Redesigning an antibody against a GYD domain-containing protein

The target, a GYD domain-containing protein from Chloroflexota: MTTYISFLSFTEQGIKTIKDLPARIAAGRQAFEGNGGKLLNYHLTLGSQDAVVVYEFPDDETAARMALAQAGIGNLRATAMRAFTEAEIPGILNGMP

The starting antibody Fv: VH: DVQLQESGPSLVKPSQTLSLTCSVTGDSVTSRQWSWIRKFPGNRLEYMGFVDQSGYTGYNPSLKSRISITRDTSKNQYYLDLNSVTTEDTATYYCANDANGYWGQGTLVTVSA VL: DIVLTQSPATLSVTPGNSVSLSCRASQSILFFLHWYQQKSHESPRLLIKYASQSVSGIPSRFSGSGSGTDFTLSINSVETEDFGMYFCQQSVDALPTFGGGTKLEIK

Co-folded model of the target and the binder:
Amino acid sequence: MTTYISFLSFTEQGIKTIKDLPARIAAGRQAFEGNGGKLLNYHLTLGSQDAVVVYEFPDDETAARMALAQAGIGNLRATAMRAFTEAEIPGILNGMP
Amino acid sequence: DVQLQESGPSLVKPSQTLSLTCSVTGDSVTSRQWSWIRKFPGNRLEYMGFVDQSGYTGYNPSLKSRISITRDTSKNQYYLDLNSVTTEDTATYYCANDANGYWGQGTLVTVSA
Amino acid sequence: DIVLTQSPATLSVTPGNSVSLSCRASQSILFFLHWYQQKSHESPRLLIKYASQSVSGIPSRFSGSGSGTDFTLSINSVETEDFGMYFCQQSVDALPTFGGGTKLEIK
């Protein structure tokens, strides 16, 4: 399983219907679970981003497809980052000179 | 493996509250979204509502304030309460995690005097 | 909200032949469309998820296609165990909705 972090920005459509946000999170969690992934954390944020989400999928193609599907609904835009858990850091460093 | 089983009365009188229990085994009631779905005579399916991992509930607008879905983590169960029933509420009631294809066997509830 | 219209309402077929069942959405649901089979006295059985994804334990004669508003469930070489009701379901909204169903019956 590969971990991802996305910064979310709500579109105009998403903001106008923001009271639906808990329902959207529920639907998104179900969609991730149904495609082999898992929504690990959701945080509504103050400042330059509207939310931050941590999630996992078995591979980048699945993560990309699901991110595009969520954006295609029209309520948010996302900037996704592939992330490494704290437990994975030693393995990355093991290859260093 | 996840298994769901509905329990409760098979006959309810009009104006009373229909109360059903879903027992979940093979998973925690707090680890997934769980729903109630009913099938009317004539094969029409209706999604009634759900409770998600955080305890948020979403209800079908046609059921308005008549419906309540709650859960008990210590018993690993979740519940349906449907208030002020009429004969139009006669249906087979299913508990489900439909996104993963987990369904109980269903329980027929008849509303009649 | 989102209405799913299934056609035909009834489909008669001789075992061994292939059939296609239609589900049409009132607005785009991308690929958030699922297919269920339900036989008399049984729970719904998930056949296809997300328009075209296979489900573990489901025979390969079942396949799904489509996106947006028009979706098809195909059953290649129908077997006698396949007769029953078929429902489509959308999950774009937090409260999914179902189509009215197609009855598959022996000709």

The site is helical and spans two stretches of the target, P22 to N35 and R65 to I73. The heavy chain meets the first, including the charged R29 and E33. The light chain reaches both, covering A23, G34 and N35 as well as the nonpolar patch of A69, G72 and I73. Antibody residues are always marked heavy or light and are numbered sequentially along each chain; unmarked residues belong to the target.

All structures and outcomes here come from computer prediction, and none has been measured at the bench. Each round is compared with the baseline, the best design up to that point.

1. Light F32, in CDR-L1, rests against A69 and I73. What happens with light F32Q? The design ranks far lower, and the model can no longer place the antibody with confidence. Glutamine is flexible and polar, so it is probably a poor substitute for a flat ring lying on nonpolar side chains.

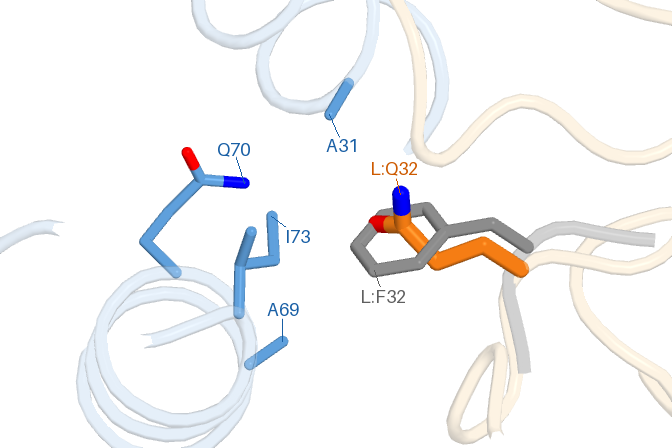
Light F32Q near target A31, A69, Q70 and I73, with the old side chain in gray, the new one in orange and target residues in blue. Dashes in these pictures mark polar contacts in a single prediction; the text follows the consensus of the predictions, so the two can differ.

2. In CDR-H2, heavy F50 lies on A26 and heavy D52 forms a salt bridge with R29, while in CDR-L1 light L30 touches G72 and I73. How do heavy F50H, heavy D52N and light L30F fare together? They score far below the baseline, with no reliable binding arrangement. A more polar ring, a lost charge and added bulk could each be responsible, and this round cannot separate them.

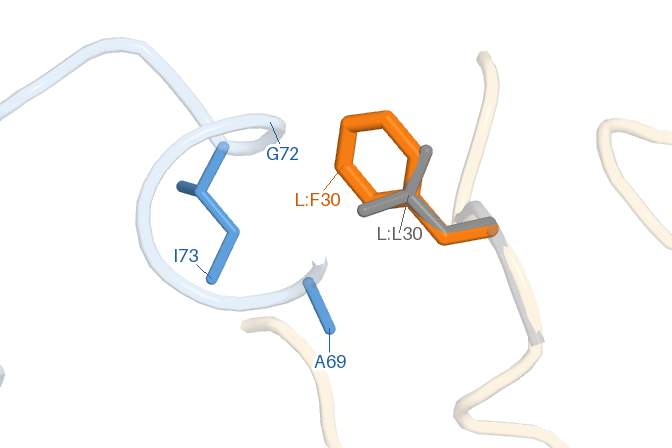
Light L30F near target A69, G72 and I73, with the variant overlaid on the earlier design's pose.

3. Heavy Y56 covers P22 and A23, and light Y50, in CDR-L2, lies against G34 and N35. What comes of heavy Y56D with light Y50F? This pair ranks far lower, and its placement is uncertain. Trading a broad ring for a short acid beside proline and alanine seems the harsher change, but the lost hydroxyl of light Y50 may also matter.

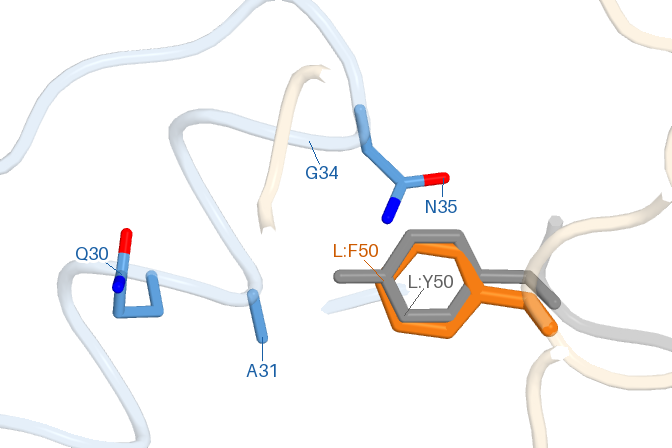
Light Y50F near target Q30, A31, G34 and N35.

4. Light V92, in CDR-L3, has no consistent contact with the target. What does one extra carbon do in light V92I? The design scores above the baseline and replaces it. Light I92 now reaches I73. That nonpolar contact may contribute, although a new contact need not be the whole reason for a gain.

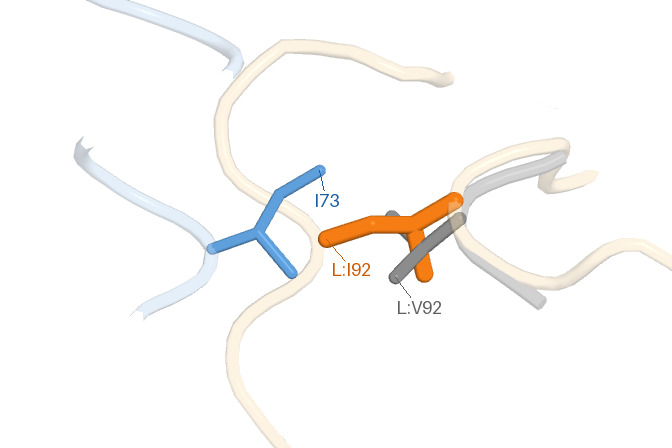
Light V92I beside target I73.

5. In this new baseline, heavy N100 of CDR-H3 holds no lasting contact, and light L30 sits against A69 and G72. Where do heavy N100T and light L30Y take us? The result ranks far lower and yields no trustworthy complex. Both designs with a ring at light 30 have now lost heavily, which suggests crowding against the helix, though each carried other changes.

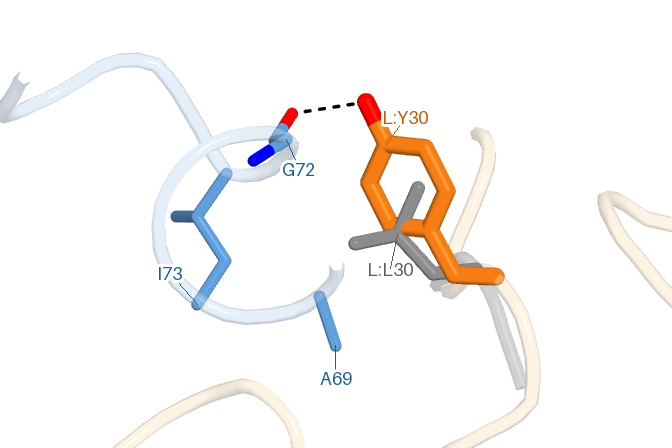
Light L30Y near target A69, G72 and I73.

6. Heavy Q33, in CDR-H1, leans on Q30, while heavy N100 still lacks a regular partner. What about heavy Q33I with heavy N100Q? The pair scores far below the baseline, and the model cannot settle on a pose. A branched, nonpolar isoleucine may suit the polar surroundings of Q30 poorly, or the longer glutamine may disturb CDR-H3.

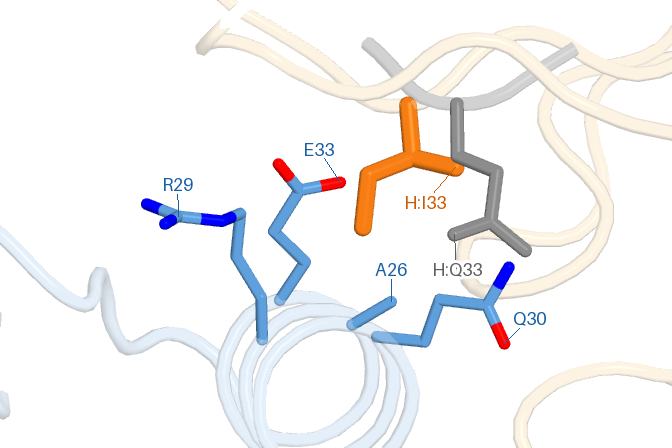
Heavy Q33I near target A26, R29, Q30 and E33.

7. Heavy N97 only grazes Q30, and light D93 only grazes A27. What follows from heavy N97S and light D93F? The design ranks lower. Heavy S97 loses touch with the target, and light F93 merely brushes A27 and I73. The ring apparently finds little to cover, but such faint contacts do not explain the drop.

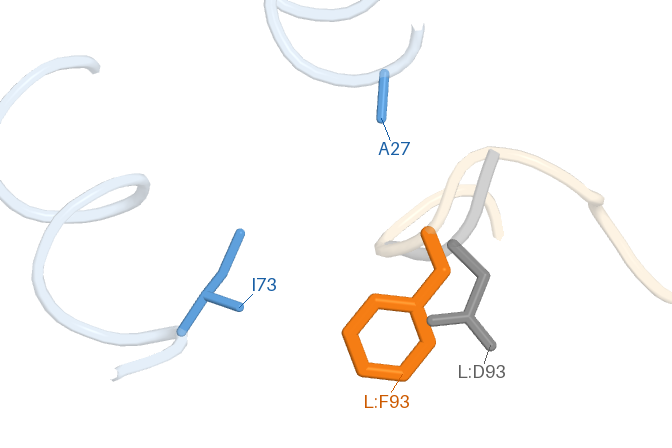
Light D93F near target A27 and I73.

8. Light L30 touches A69 and G72, whereas light P96, in CDR-L3, has no stable target contact. How does the model judge light L30I with light P96L? It ranks the design higher, and both changes enter the baseline. Light I30 lies against G72 and I73, while light L96 still makes no steady contact. Around E33, heavy R32 regains a salt bridge and heavy N100 a hydrogen bond, heavy A99 moves into contact, and heavy Q53 gives up a hydrogen bond. A small shift of the whole interface may be at work, and neither change can take the credit alone.

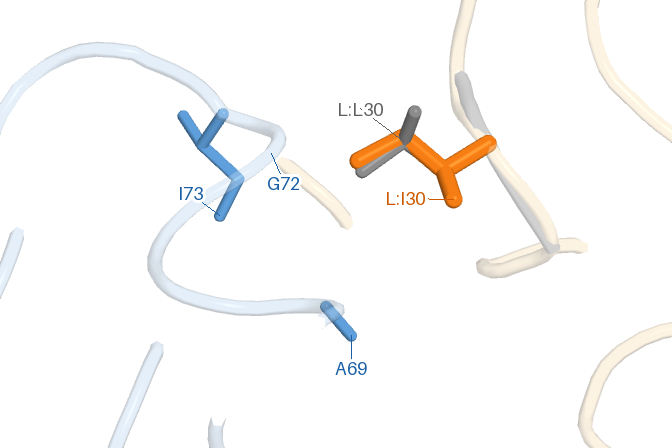
Light L30I near target A69, G72 and I73.

9. Heavy R32 pairs with E33, heavy Q33 meets Q30, and light F31 rests on A69. What is the effect of heavy R32H, heavy Q33N and light F31Q? The trio scores far below the baseline. Heavy H32 touches and hydrogen-bonds to E33, and heavy N33 bonds to the backbone of A26. However, light Q31 loses contact, and heavy N100 loses its bond to E33. The new hydrogen bonds probably cannot repay the loss of a charge pair and an aromatic contact.

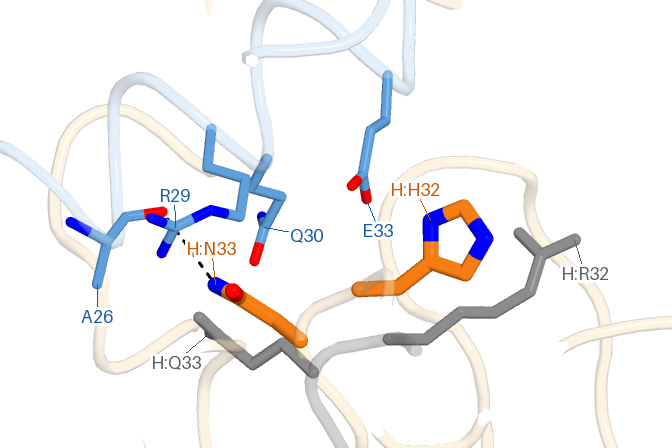
Heavy Q33N and heavy R32H near target A26, R29, Q30 and E33.

10. Heavy N97 brushes Q30 and E33, and light F32 lies on A69 and I73. What if both become tyrosine, through heavy N97Y and light F32Y? The design ranks lower. Light Y32 keeps the old contacts and adds hydrogen bonds to Q70 and the backbone of A69. Heavy Y97 presses against E33 and bonds to it, and heavy Q53 bonds there too, but heavy R32 and heavy N100 lose their links to that glutamate. Displacing those partners may cost more than the new bonds supply.

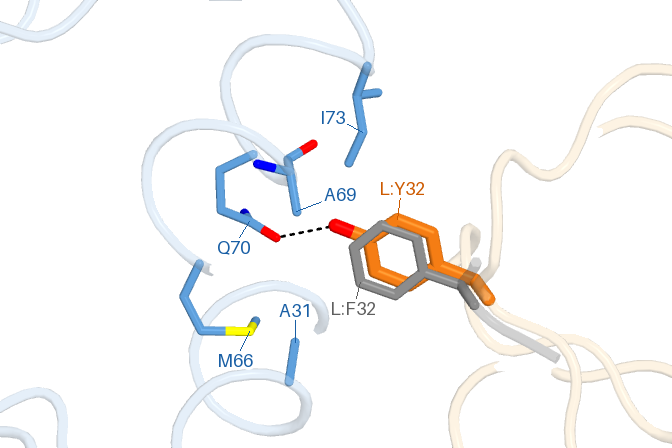
Light F32Y near target A31, M66, A69, Q70 and I73.

11. Heavy R32 has its salt bridge to E33, and light D93 is just within reach of A27. What happens when both are neutralized by heavy R32A and light D93N? The score falls far below the baseline. Light N93 grazes A27 as before, but heavy A32 scarcely reaches E33. Heavy N100 loses its bond to E33 and heavy A99 its contact with Q30, although heavy Q53 picks up a bond to E33. The missing arginine is the likelier cause, in line with round 9.

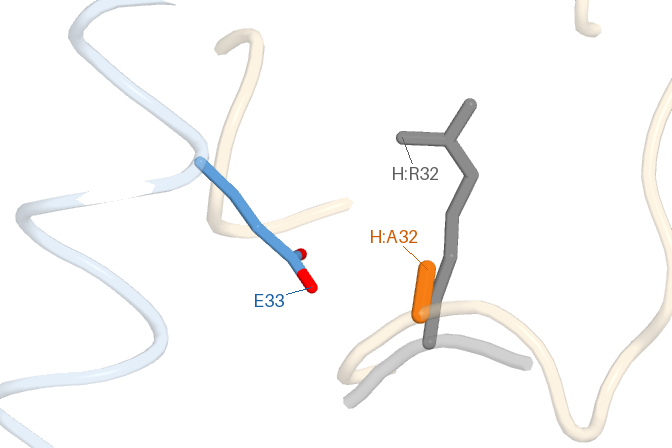
Heavy R32A beside target E33.

12. Heavy D52 pairs with R29, and heavy Y56 covers P22 and A23. How do heavy D52G and heavy Y56D perform? They rank lower. Neither new residue keeps a dependable contact, so the acid at heavy 56 does not take over the salt bridge. The loss of both a charge pair and a nonpolar cover plausibly explains the decline.

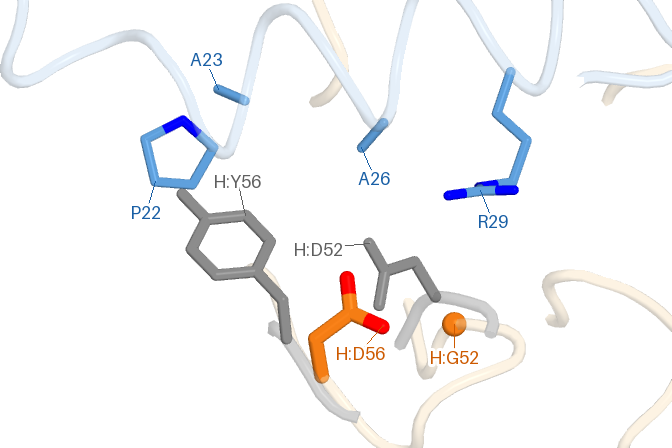
Heavy Y56D and heavy D52G near target P22, A23, A26 and R29.

13. Heavy S54 and heavy G58, in CDR-H2, have no regular target contacts, while light F32 lies on A69 and I73. What do heavy S54T, heavy G58Y and light F32Y achieve together? They score above the baseline, and all three are carried forward. Heavy T54 skims R29, and heavy Y58 settles on A23. Light Y32 stays on A69, no longer on I73, and hydrogen-bonds to Q70, while light F31 gains contact with M66. Broader aromatic coverage may explain the gain, though no change is isolated. Since light F32Y also appeared in round 10, the drop there more likely came from heavy N97Y.

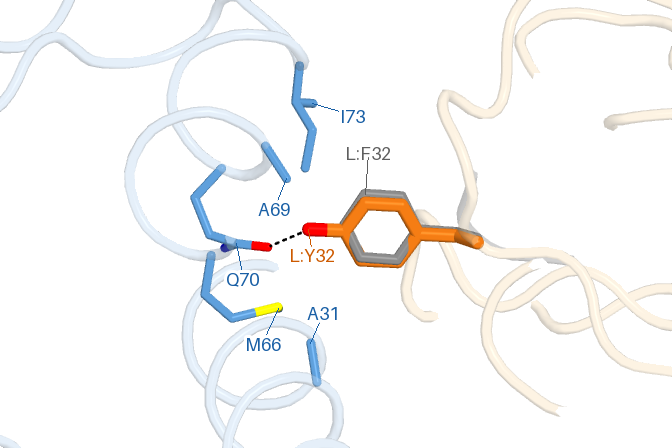
Light F32Y near target A31, M66, A69, Q70 and I73.

14. Heavy N97 still brushes Q30 and E33, and light F31 now spans R65, M66 and A69. Where do heavy N97Q and light F31A land? They rank lower, and neither new side chain holds a contact. Heavy N100 again loses its bond to E33. Heavy A99 swaps its packing against Q30 for a backbone hydrogen bond, heavy Q53 bonds to E33, and heavy Y56 reaches A26. These gains probably cannot make up for the missing ring and the rearrangement around E33.

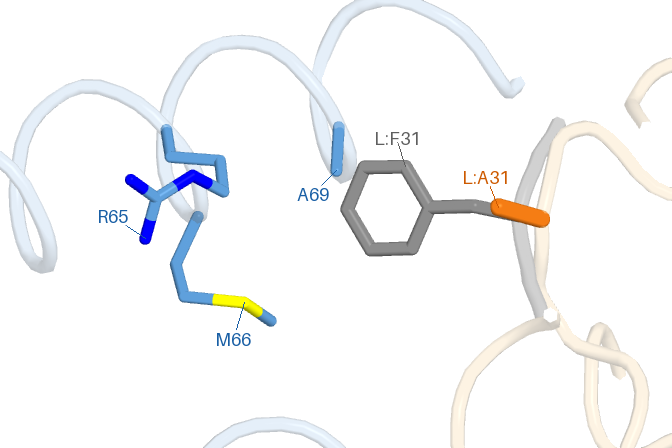
Light F31A near target R65, M66 and A69.

15. Light I92 rests against I73. What does light I92T do? The design ranks about level with the baseline, which stays in place. Light T92 only brushes I73, while light Y32 gains a contact with A31, perhaps in compensation. Threonine is about the size of the original valine, so reach alone cannot explain the preferences here.

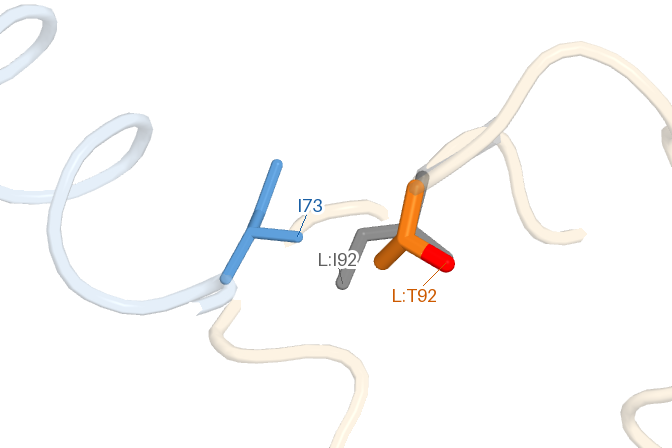
Light I92T beside target I73.

The best design is the one from round 13, carrying heavy S54T and G58Y with light L30I, F32Y, V92I and P96L. It ranks far higher than the start, and its predicted interface is confident.

Its sequence: VH: DVQLQESGPSLVKPSQTLSLTCSVTGDSVTSRQWSWIRKFPGNRLEYMGFVDQTGYTYYNPSLKSRISITRDTSKNQYYLDLNSVTTEDTATYYCANDANGYWGQGTLVTVSA VL: DIVLTQSPATLSVTPGNSVSLSCRASQSIIFYLHWYQQKSHESPRLLIKYASQSVSGIPSRFSGSGSGTDFTLSINSVETEDFGMYFCQQSIDALLTFGGGTKLEIK

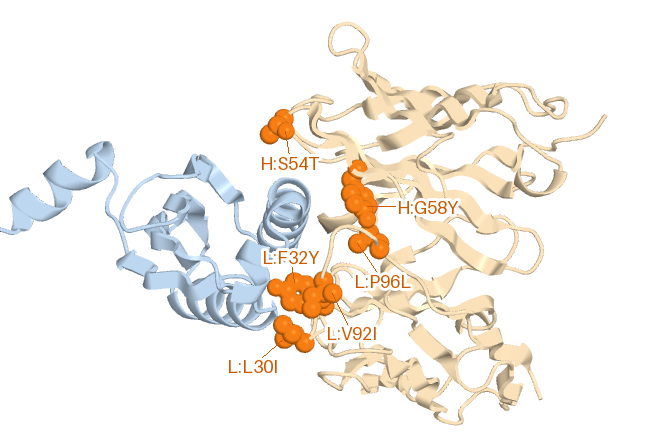
The whole final complex, with the target in pale blue, the antibody in pale orange and the side chains that differ from the start as orange spheres.

So what does this target want from a binder? On the charged stretch, the predictions favor complementary partners: arginine at heavy 32 for E33, supported by asparagine at heavy 100, and aspartate at heavy 52 for R29. Glutamine at heavy 33 meets Q30, and rings at heavy 50, 56 and 58 cover A26, P22 and A23. Light K49, Y50 and Q53 hold the region of G34 and N35.

On the other stretch, the predictions favor phenylalanine at light 31 across R65, M66 and A69, and a ring at light 32, where tyrosine can also bond to Q70. An aliphatic side chain such as isoleucine suits light 30 beside G72 and I73, while light 92 accepts isoleucine or threonine.

They argue against removing either salt bridge, exchanging the contacting rings for small or polar residues, putting a ring at light 30, or replacing heavy N97. The clearest single-change evidence concerns light 32 and 92; the other preferences are inferred from grouped changes and modelled contacts.